# Substitutions at a nanobody interface with flagellar protein FliL

The target was flagellar protein FliL from Tissierellia, possibly a single domain of it: MYCNIKDSKKIVRVKVTIETNNKNTLELLENKQFLIRDDINKIIRSKTEEELQGDEGQIKLQKEIKESLIKLFDDVAITNVYFDDLIIQ

The starting binder was a nanobody (VHH): QVQLVESGGGSVQAGGSLRLSCAASGNIDSINVFGWFRQAPGKEREGVAALFTGSGNTYYADSVKGRFTVSLDNAKNTVYLQMNSLKPEDTALYYCAAVDLGIAIISGKYVAYNYWGQGTQVTVSA

Predicted structure:
């Protein structure tokens, strides 16, 4: 997934994993992939390069995305959001 | 716009080995997960292996763990399934699958795949 970031010409490539607690929730979220992608993209586009660098910045971003998705889907059982990869180019 | 083409299927005797290939083309940079599935006649399709392209983490079905290995050649955009110590029960149509768009949704070992190949037949004789 490629995203622009705030105040930079650089592109961010992210690979995000969303963990759920059961297969039914997985199937529900699979049908909502465009909403999920849009929400994550909006969050990342609001970040500066400095906010995306380092372990602390990425952990904060993962938590922010998790909380946003939980609100978006009315407390759907999302157990974790993590980056498999995040590369600033 | 991802295309997946499997190859390397065939017939082998029990105890033998085969290596399956899955060549990916199109917008492959966004692929999060490659998966291998199989379906035997009269059975449901089952997950065999998964490889997360970012982390390199791999996952296997219990029935194949220790015998099968999934790997990725980034230069060739090709995923491999090395199948050793093959058994007649491994006879199936084997499928490559992928998750793109930069988002993988999982529950334990279950992954929601978006793209599928056409399959390659593996036959293991006693």
């Amino acid at each position: 997934m490629y995203c622009n970031i705030k105040d930079s010409k650089k592109i961010v490539r992210v690979k995000v994993t969303i963990e759920t607690n059961n297969k039914n929730t997985l199937e529900l979220l699979e049908n909502k992939q465009f909403l999920i992608r849009d929400d994550i993209n909006k969050i990342i586009r609001s970040k500066t390069e400095e906010e995306l660098q380092g372990d602390e910045g990425q952990i904060k971003l993962q938590k922010e995305i998790k909380e946003s998705l939980i609100k978006l889907f009315d407390d759907v059982a999302i157990t974790n959001v993590y980056f498999d990869d995040l590369i600033i180019q | 716009q991802v295309q997946l083409v499997e190859s390397g299927g065939g017939s082998v005797q029990a105890g033998g080995s085969l290596r399956l290939s899955c060549a990916a083309s199109g917008n492959i940079d966004s692929i999060n997960v490659f998966g291998w599935f199989r379906q035997a006649p009269g059975k449901e399709r089952e997950g065999v292996a998964a490889l997360f392209t970012g982390s390199g983490n791999t996952y296997y079905a219990d029935s194949v763990k220790g015998r099968f290995t999934v790997s990725l050649d980034n230069a060739k955009n090709t995923v491999y399934l090395q199948m050793n110590s093959l058994k007649p029960e491994d006879t199936a149509l084997y499928y490559c699958a992928a998750v793109d768009l930069g988002i993988a949704i999982i529950s334990g070992k279950y992954v929601a795949y978006n793209y599928w190949g056409q399959g390659t037949q593996v036959t293991v004789s006693a």

The site on FliL combined strand residues, including K15 to T20, Y82 and D84, with a helical surface that included L26, E30, Q33, I36 and R37. In the nanobody's CDR3 loop, G102, A104 and I106 paired backbone to backbone with the target strand, while I103 and I105 reached toward the helical surface. CDR1 and CDR2 met the target near its K15. Residues are numbered sequentially along each chain, without an antibody numbering scheme.

All structures and outcomes here were computed, and none was measured in an assay. Each variant was compared with the parent sequence, meaning the best design up to that point.

## CDR3 and the neighboring loops

The G102L, Y110V variant was predicted to bind the target far worse. In the parent, G102 made a backbone hydrogen bond with target V16, and Y110 only grazed target K23 and L26. The variant could not be placed reliably on the target. Leucine may have crowded a strand pairing that glycine allowed, but the two substitutions were not separated.

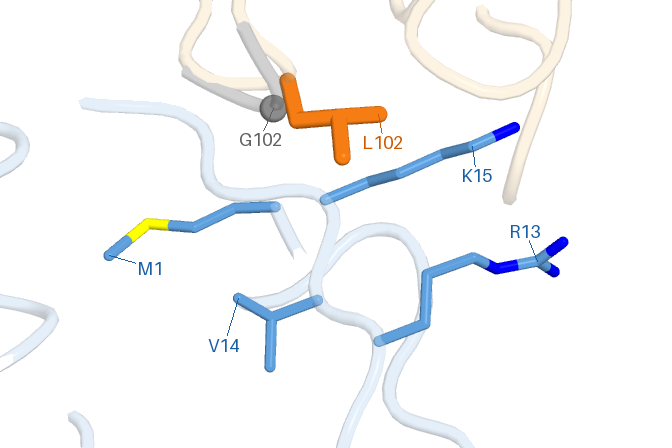
G102L is shown near target M1, R13, V14 and K15, with the old side chain in gray, the new one in orange and target residues in blue. These views use one predicted model apiece and draw its polar contacts as dashes; a bond that most other predictions lack is treated as absent in the text.

Predicted affinity after V111Y stood far below that of the parent sequence. Neither valine nor tyrosine made a lasting target contact, and the only gain was binder F52 against target D84. The contacts did not explain the loss.

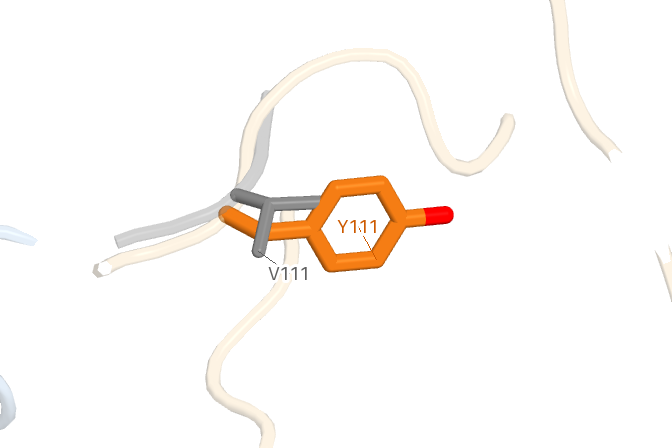
V111Y is shown with no target residue close enough to be drawn.

When N32Q and S55K were made together, modelled recognition of the target deteriorated sharply. In CDR1, Q32 kept asparagine's contact with target K15 and its hydrogen bond to the V16 backbone, and added bonds to target T17 and D84. In CDR2, K55 brushed target Y82, F83 and D84, where serine had brushed D84 alone, but formed no salt bridge. Binder I105 gained target Q33, while binder L101 lost target R37. Extra hydrogen bonds thus did not ensure a better design, and neither substitution could be blamed alone.

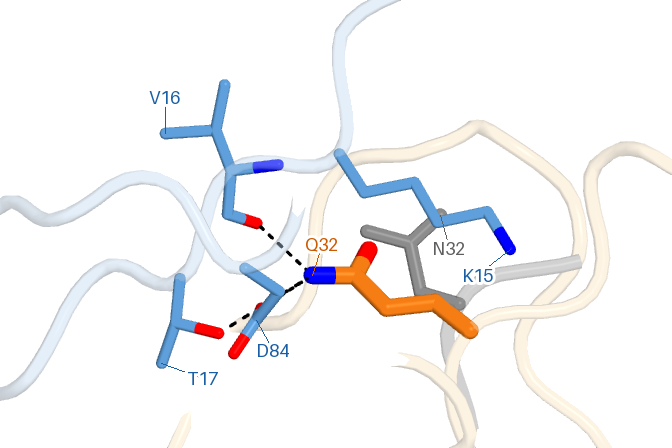
N32Q is shown with target K15, V16, T17 and D84.

The model indicated that A112G weakened the interface. Alanine had rested against target L26 and E30, whereas glycine offered only a backbone hydrogen bond to E30. Binder I103 also picked up contact with that glutamate. These gains probably failed to repay the loss of the methyl group and the greater flexibility of glycine.

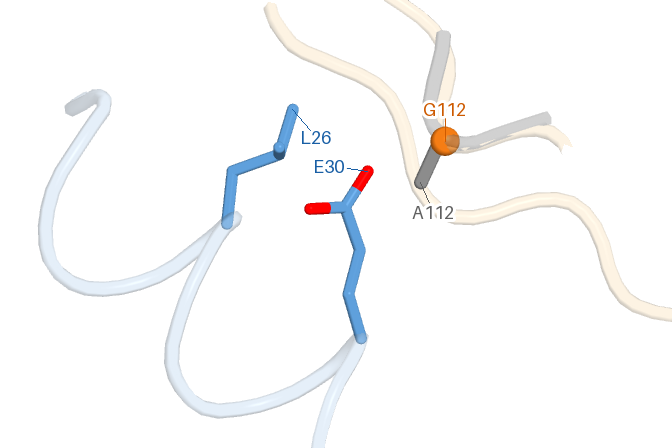
A112G is shown with target L26 and E30.

Taken on its own, Y110I appeared neutral for predicted binding. Tyrosine had skimmed target K23 and L26, and isoleucine settled more closely against L26. This nonpolar pairing was chemically reasonable but brought no clear benefit, so the starting design remained the parent sequence.

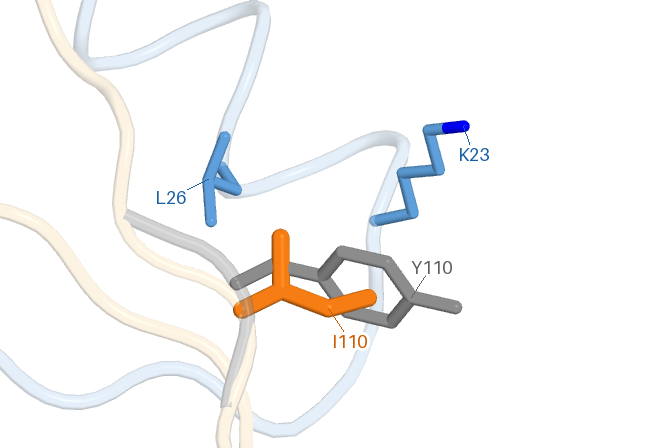
Y110I is shown with target K23 and L26.

## CDR1 and CDR2 beside the target strands

The N32H, N57R variant was predicted to bind the target better. H32 preserved the contact with target K15 and the hydrogen bond to the V16 backbone, while also bonding to target T17 and lying against D84. N57 had made no stable contact, but the longer arginine lay along target Y82, hydrogen-bonded to it and formed a salt bridge with target D84. Binder S55 now touched and hydrogen-bonded to that aspartate too, and binder I105 gained target Q33.

A positive charge and hydrogen bond donors plausibly suited this acidic spot, although each substitution's share was unknown. Both were carried forward in the new parent sequence.

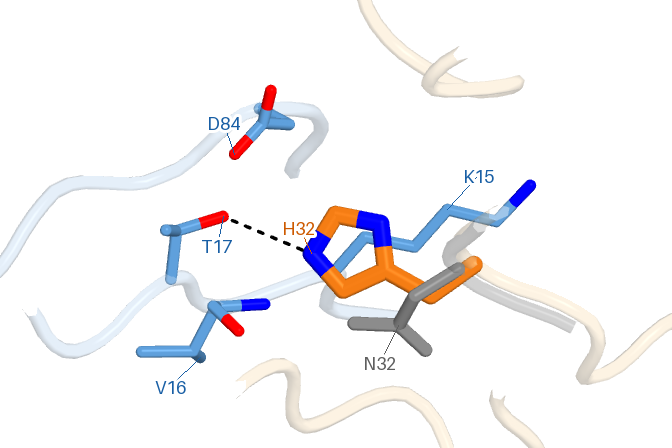
N32H is shown with target K15, V16, T17 and D84.

## The alanines of CDR3

Predicted affinity after A112S stood about level with that of the parent sequence. Serine kept alanine's contact with target E30, added a hydrogen bond to it and reached target L26. Binder Y110 gained target K23, while binder I105 lost target Q33. Together with the glycine result, this suggested that a small side chain was useful here, whether polar or not. Alanine was retained.

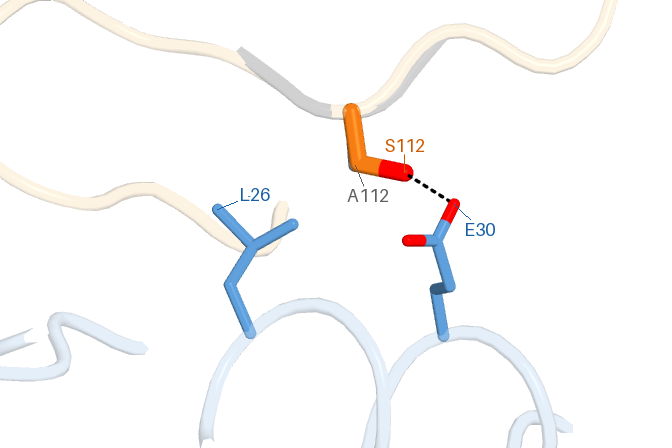
A112S is shown with target L26 and E30.

With A104V, modelled recognition continued essentially unaltered. Valine made the same backbone hydrogen bonds with target V16 and I18, which probably explained the tolerance. Elsewhere, binder H32 traded its hydrogen bonds to target V16 and T17 for packing against V16. Binder F52 and Y59 engaged target D84 and Y82, respectively, and binder I105 left target Q33. The substitution was not kept.

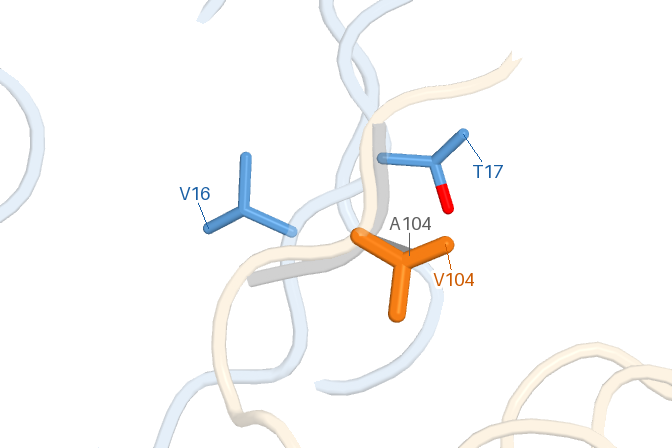
A104V is shown with target V16 and T17.

## CDR2 at target Y82 and D84

The model indicated that R57Y with Y59A weakened the interface. Y57 made no persistent contact, so arginine's salt bridge with target D84 and its interactions with target Y82 disappeared. A59 also lost tyrosine's light touch on Y82. Binder H32 gained packing against target V16 and T17. Loss of the arginine contacts seemed the likelier cause, though the pair did not isolate it.

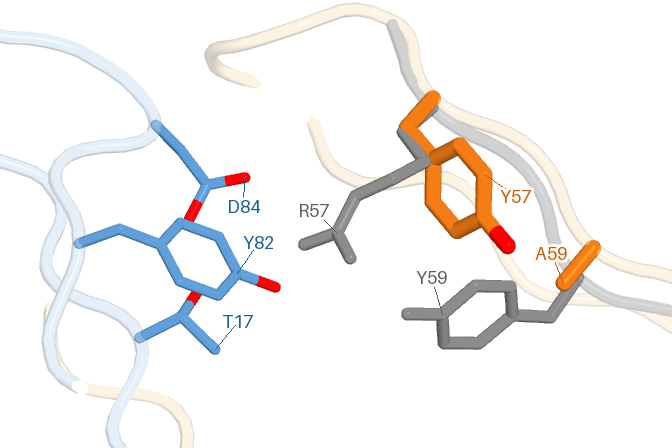
R57Y and Y59A are shown with target T17, Y82 and D84.

Taken on its own, S55L appeared to disfavor binding in the prediction. Leucine still lay against target D84 but could not supply serine's hydrogen bond, and binder H32 again added contact with target V16 and T17. A small hydroxyl group was probably a better neighbor for the carboxylate than a bulky hydrocarbon.

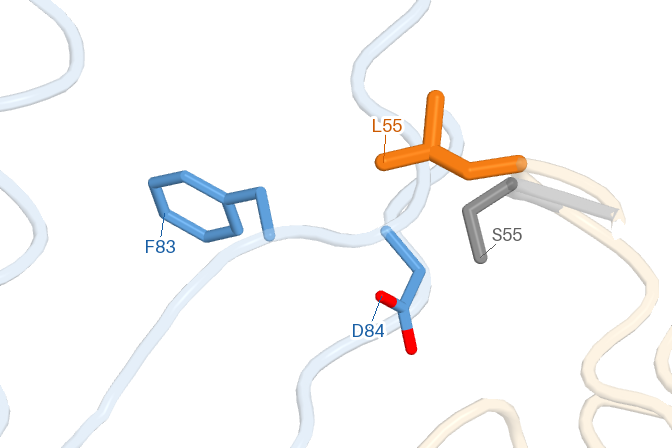
S55L is shown with target F83 and D84.

## The helical surface around target Q33 and R37

The N114I variant was predicted to bind the target worse. Asparagine had hydrogen-bonded to target Q33, whereas isoleucine merely rested against it. As at binder position 55, nonpolar contact seemed a poor replacement for a matched polar interaction.

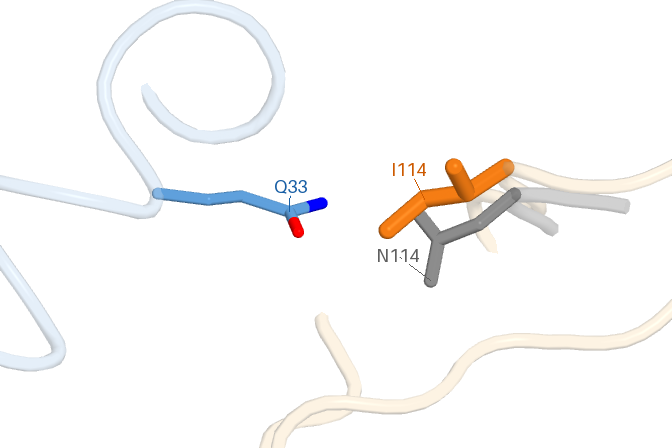
N114I is shown with target Q33.

Computed affinity after F52S and I103T stood far below that of the parent sequence. I103 had nestled against target M1, I36 and R37, while F52 lay at the fringe of target T17 and D84. No dependable arrangement of the complex emerged for the variant. The smaller, polar threonine may have suited its largely nonpolar surroundings poorly, but removal of the aromatic ring from CDR2 could also have mattered.

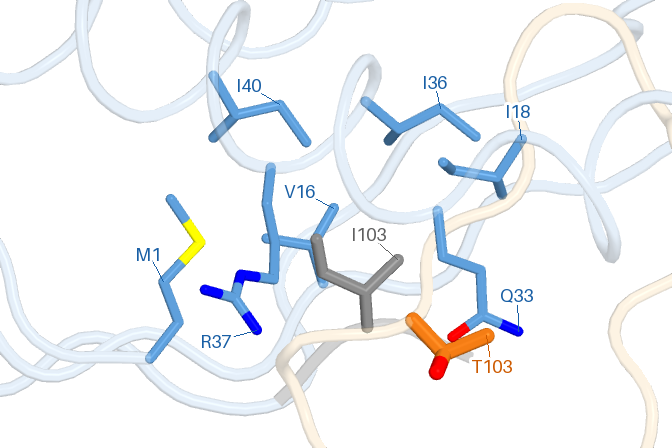
I103T is shown with the variant laid onto the earlier design's pose, near target M1, V16, I18, Q33, I36, R37 and I40.

When L101Y and I103Y were made together, modelled recognition deteriorated greatly. Y101 exchanged leucine's packing against target R37 for a backbone hydrogen bond, and both touched and bonded to target Q33. Y103 lost target M1 but spread across V16, I18, Q33, I36, R37 and I40, bonding to the Q33 backbone. Binder H32 gained target V16, and binder I105 lost target Q33. The broader contacts did not account for the result, although two large rings may have been difficult to accommodate.

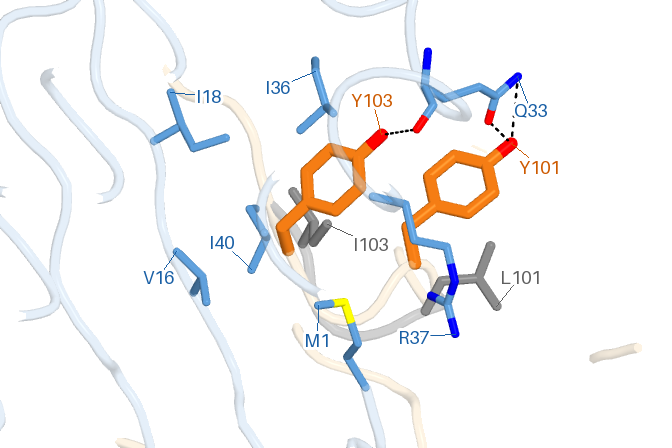
I103Y and L101Y are shown with target M1, V16, I18, Q33, I36, R37 and I40.

The model indicated that G54E with I103L weakened the interface. Where glycine had made only glancing contact, E54 formed a salt bridge with target K15 but also pressed against target D84 and D85, close to the latter's like charge. Binder T53 lost its hydrogen bond to target K15, and binder S55 lost its hold on target D84. L103 kept target I36 and R37 while exchanging M1 for I18 and Q33. Either the disturbed polar network or the altered side-chain shape could have been responsible.

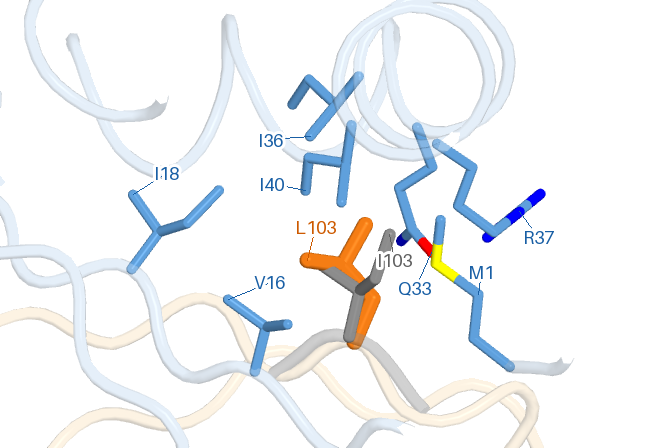
I103L is shown with target M1, V16, I18, Q33, I36, R37 and I40.

## The strand from target K15 to T20 and its surroundings

Taken on its own, I31F appeared neutral for predicted binding. Both residues hydrogen-bonded to target K15 through the backbone, so the side chain probably mattered little. Binder D29 added a backbone bond to target K15, and binder H32 gained contact with target V16. The parent sequence stayed unchanged.

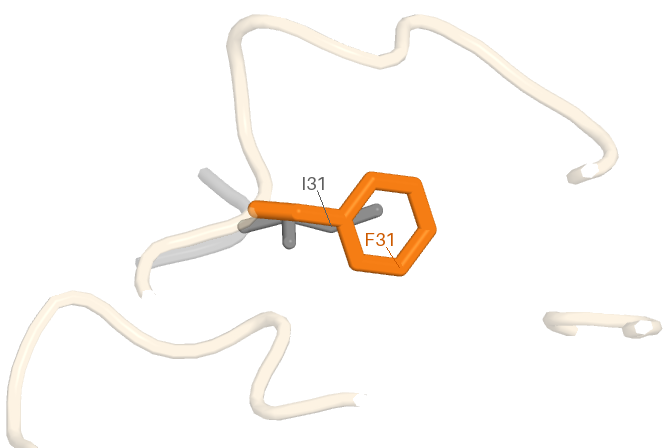
I31F is shown with no target residue near enough to be drawn.

The I106G variant was predicted to bind the target better. Isoleucine had lain against target T17 and E19 and paired with the backbone of target I18 and T20. Glycine scarcely reached T20, and the pose shifted. Binder A104 now paired with target I18 and T20, and binder G102 with target V16 and I18, so the pairing had slipped by two residues.

The side chains moved accordingly. Binder I103 left target M1, I36 and R37 for L26, L29 and Q33, while binder L101 covered target Q33, I36 and R37. Binder D100 gained a salt bridge with target R37, and binder H32 added packing against target V16 and T17. Glycine may have let the loop turn away from the strand earlier and adopt a better fit. I106G was carried forward in the new parent sequence.

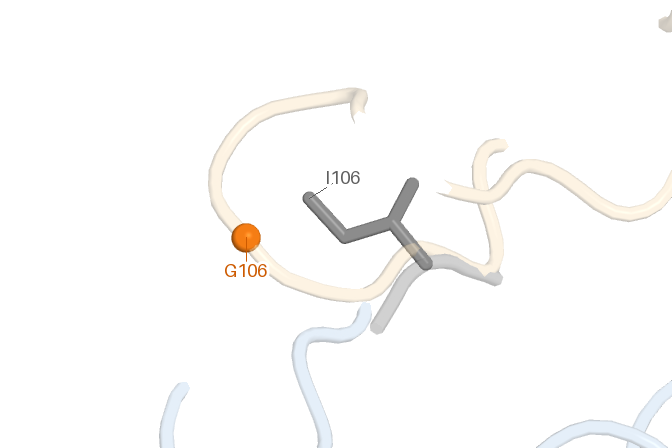
I106G is shown with the old binder laid onto the new pose and no target residue close enough to be drawn.

Predicted affinity after L101Y and Y113R stood far below that of the parent sequence. L101 had occupied the surface formed by target Q33, I36 and R37, whereas Y113 had only skirted target E30. The variant's position on the target was too uncertain to assign contacts. Both variants containing L101Y fared badly, which suggested a poor fit for tyrosine, but each also carried a second substitution.

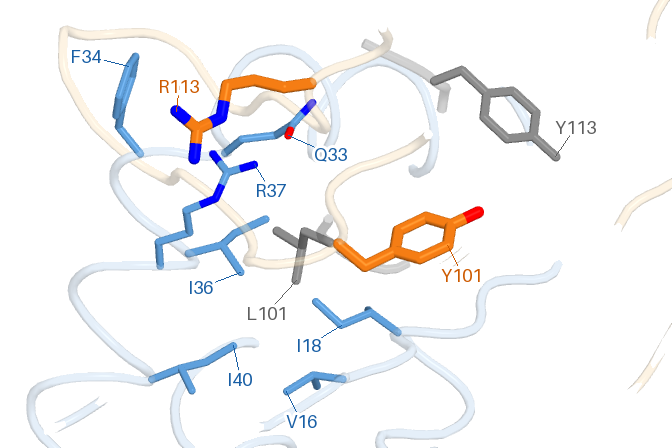
L101Y and Y113R are shown with the variant laid onto the earlier design's pose, near target V16, I18, Q33, F34, I36, R37 and I40.

## The assembled interface

The best design carried N32H, N57R and I106G, and was predicted, with a confidently modelled interface, to bind far better than the starting nanobody: QVQLVESGGGSVQAGGSLRLSCAASGNIDSIHVFGWFRQAPGKEREGVAALFTGSGRTYYADSVKGRFTVSLDNAKNTVYLQMNSLKPEDTALYYCAAVDLGIAIGSGKYVAYNYWGQGTQVTVSA

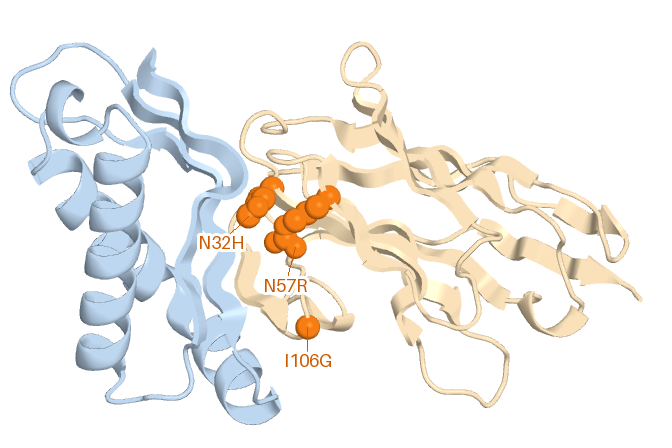
The whole final complex is shown with the target in pale blue, the binder in pale orange and the side chains that differ from the start as orange spheres.

The predictions favored a CDR3 that paired with the target strand through G102 and A104, with glycine at 106. The aliphatic side chains of binder L101, I103 and I105 covered the adjoining surface, and binder D100 met the charge of target R37. A small side chain, alanine or serine, suited binder position 112, and a hydrogen-bonding asparagine suited 114, opposite target Q33.

Around target Y82 and D84, the predictions favored hydrogen bond donors and a positive charge, supplied by the combination of binder H32, S55 and R57. Binder I31 and T53 held target K15 nearby. Positions 31, 104 and 110 of the binder each tolerated a nonpolar replacement, although only the earlier pose was tested.

The predictions argued against nonpolar replacements at binder positions 55 and 114, glycine at 112 and tyrosine at 111. Less certainly, because the evidence came from paired substitutions, they also argued against tyrosine at 101, bulk at 102, replacing I103 or R57, and placing an acidic residue beside target D84 and D85.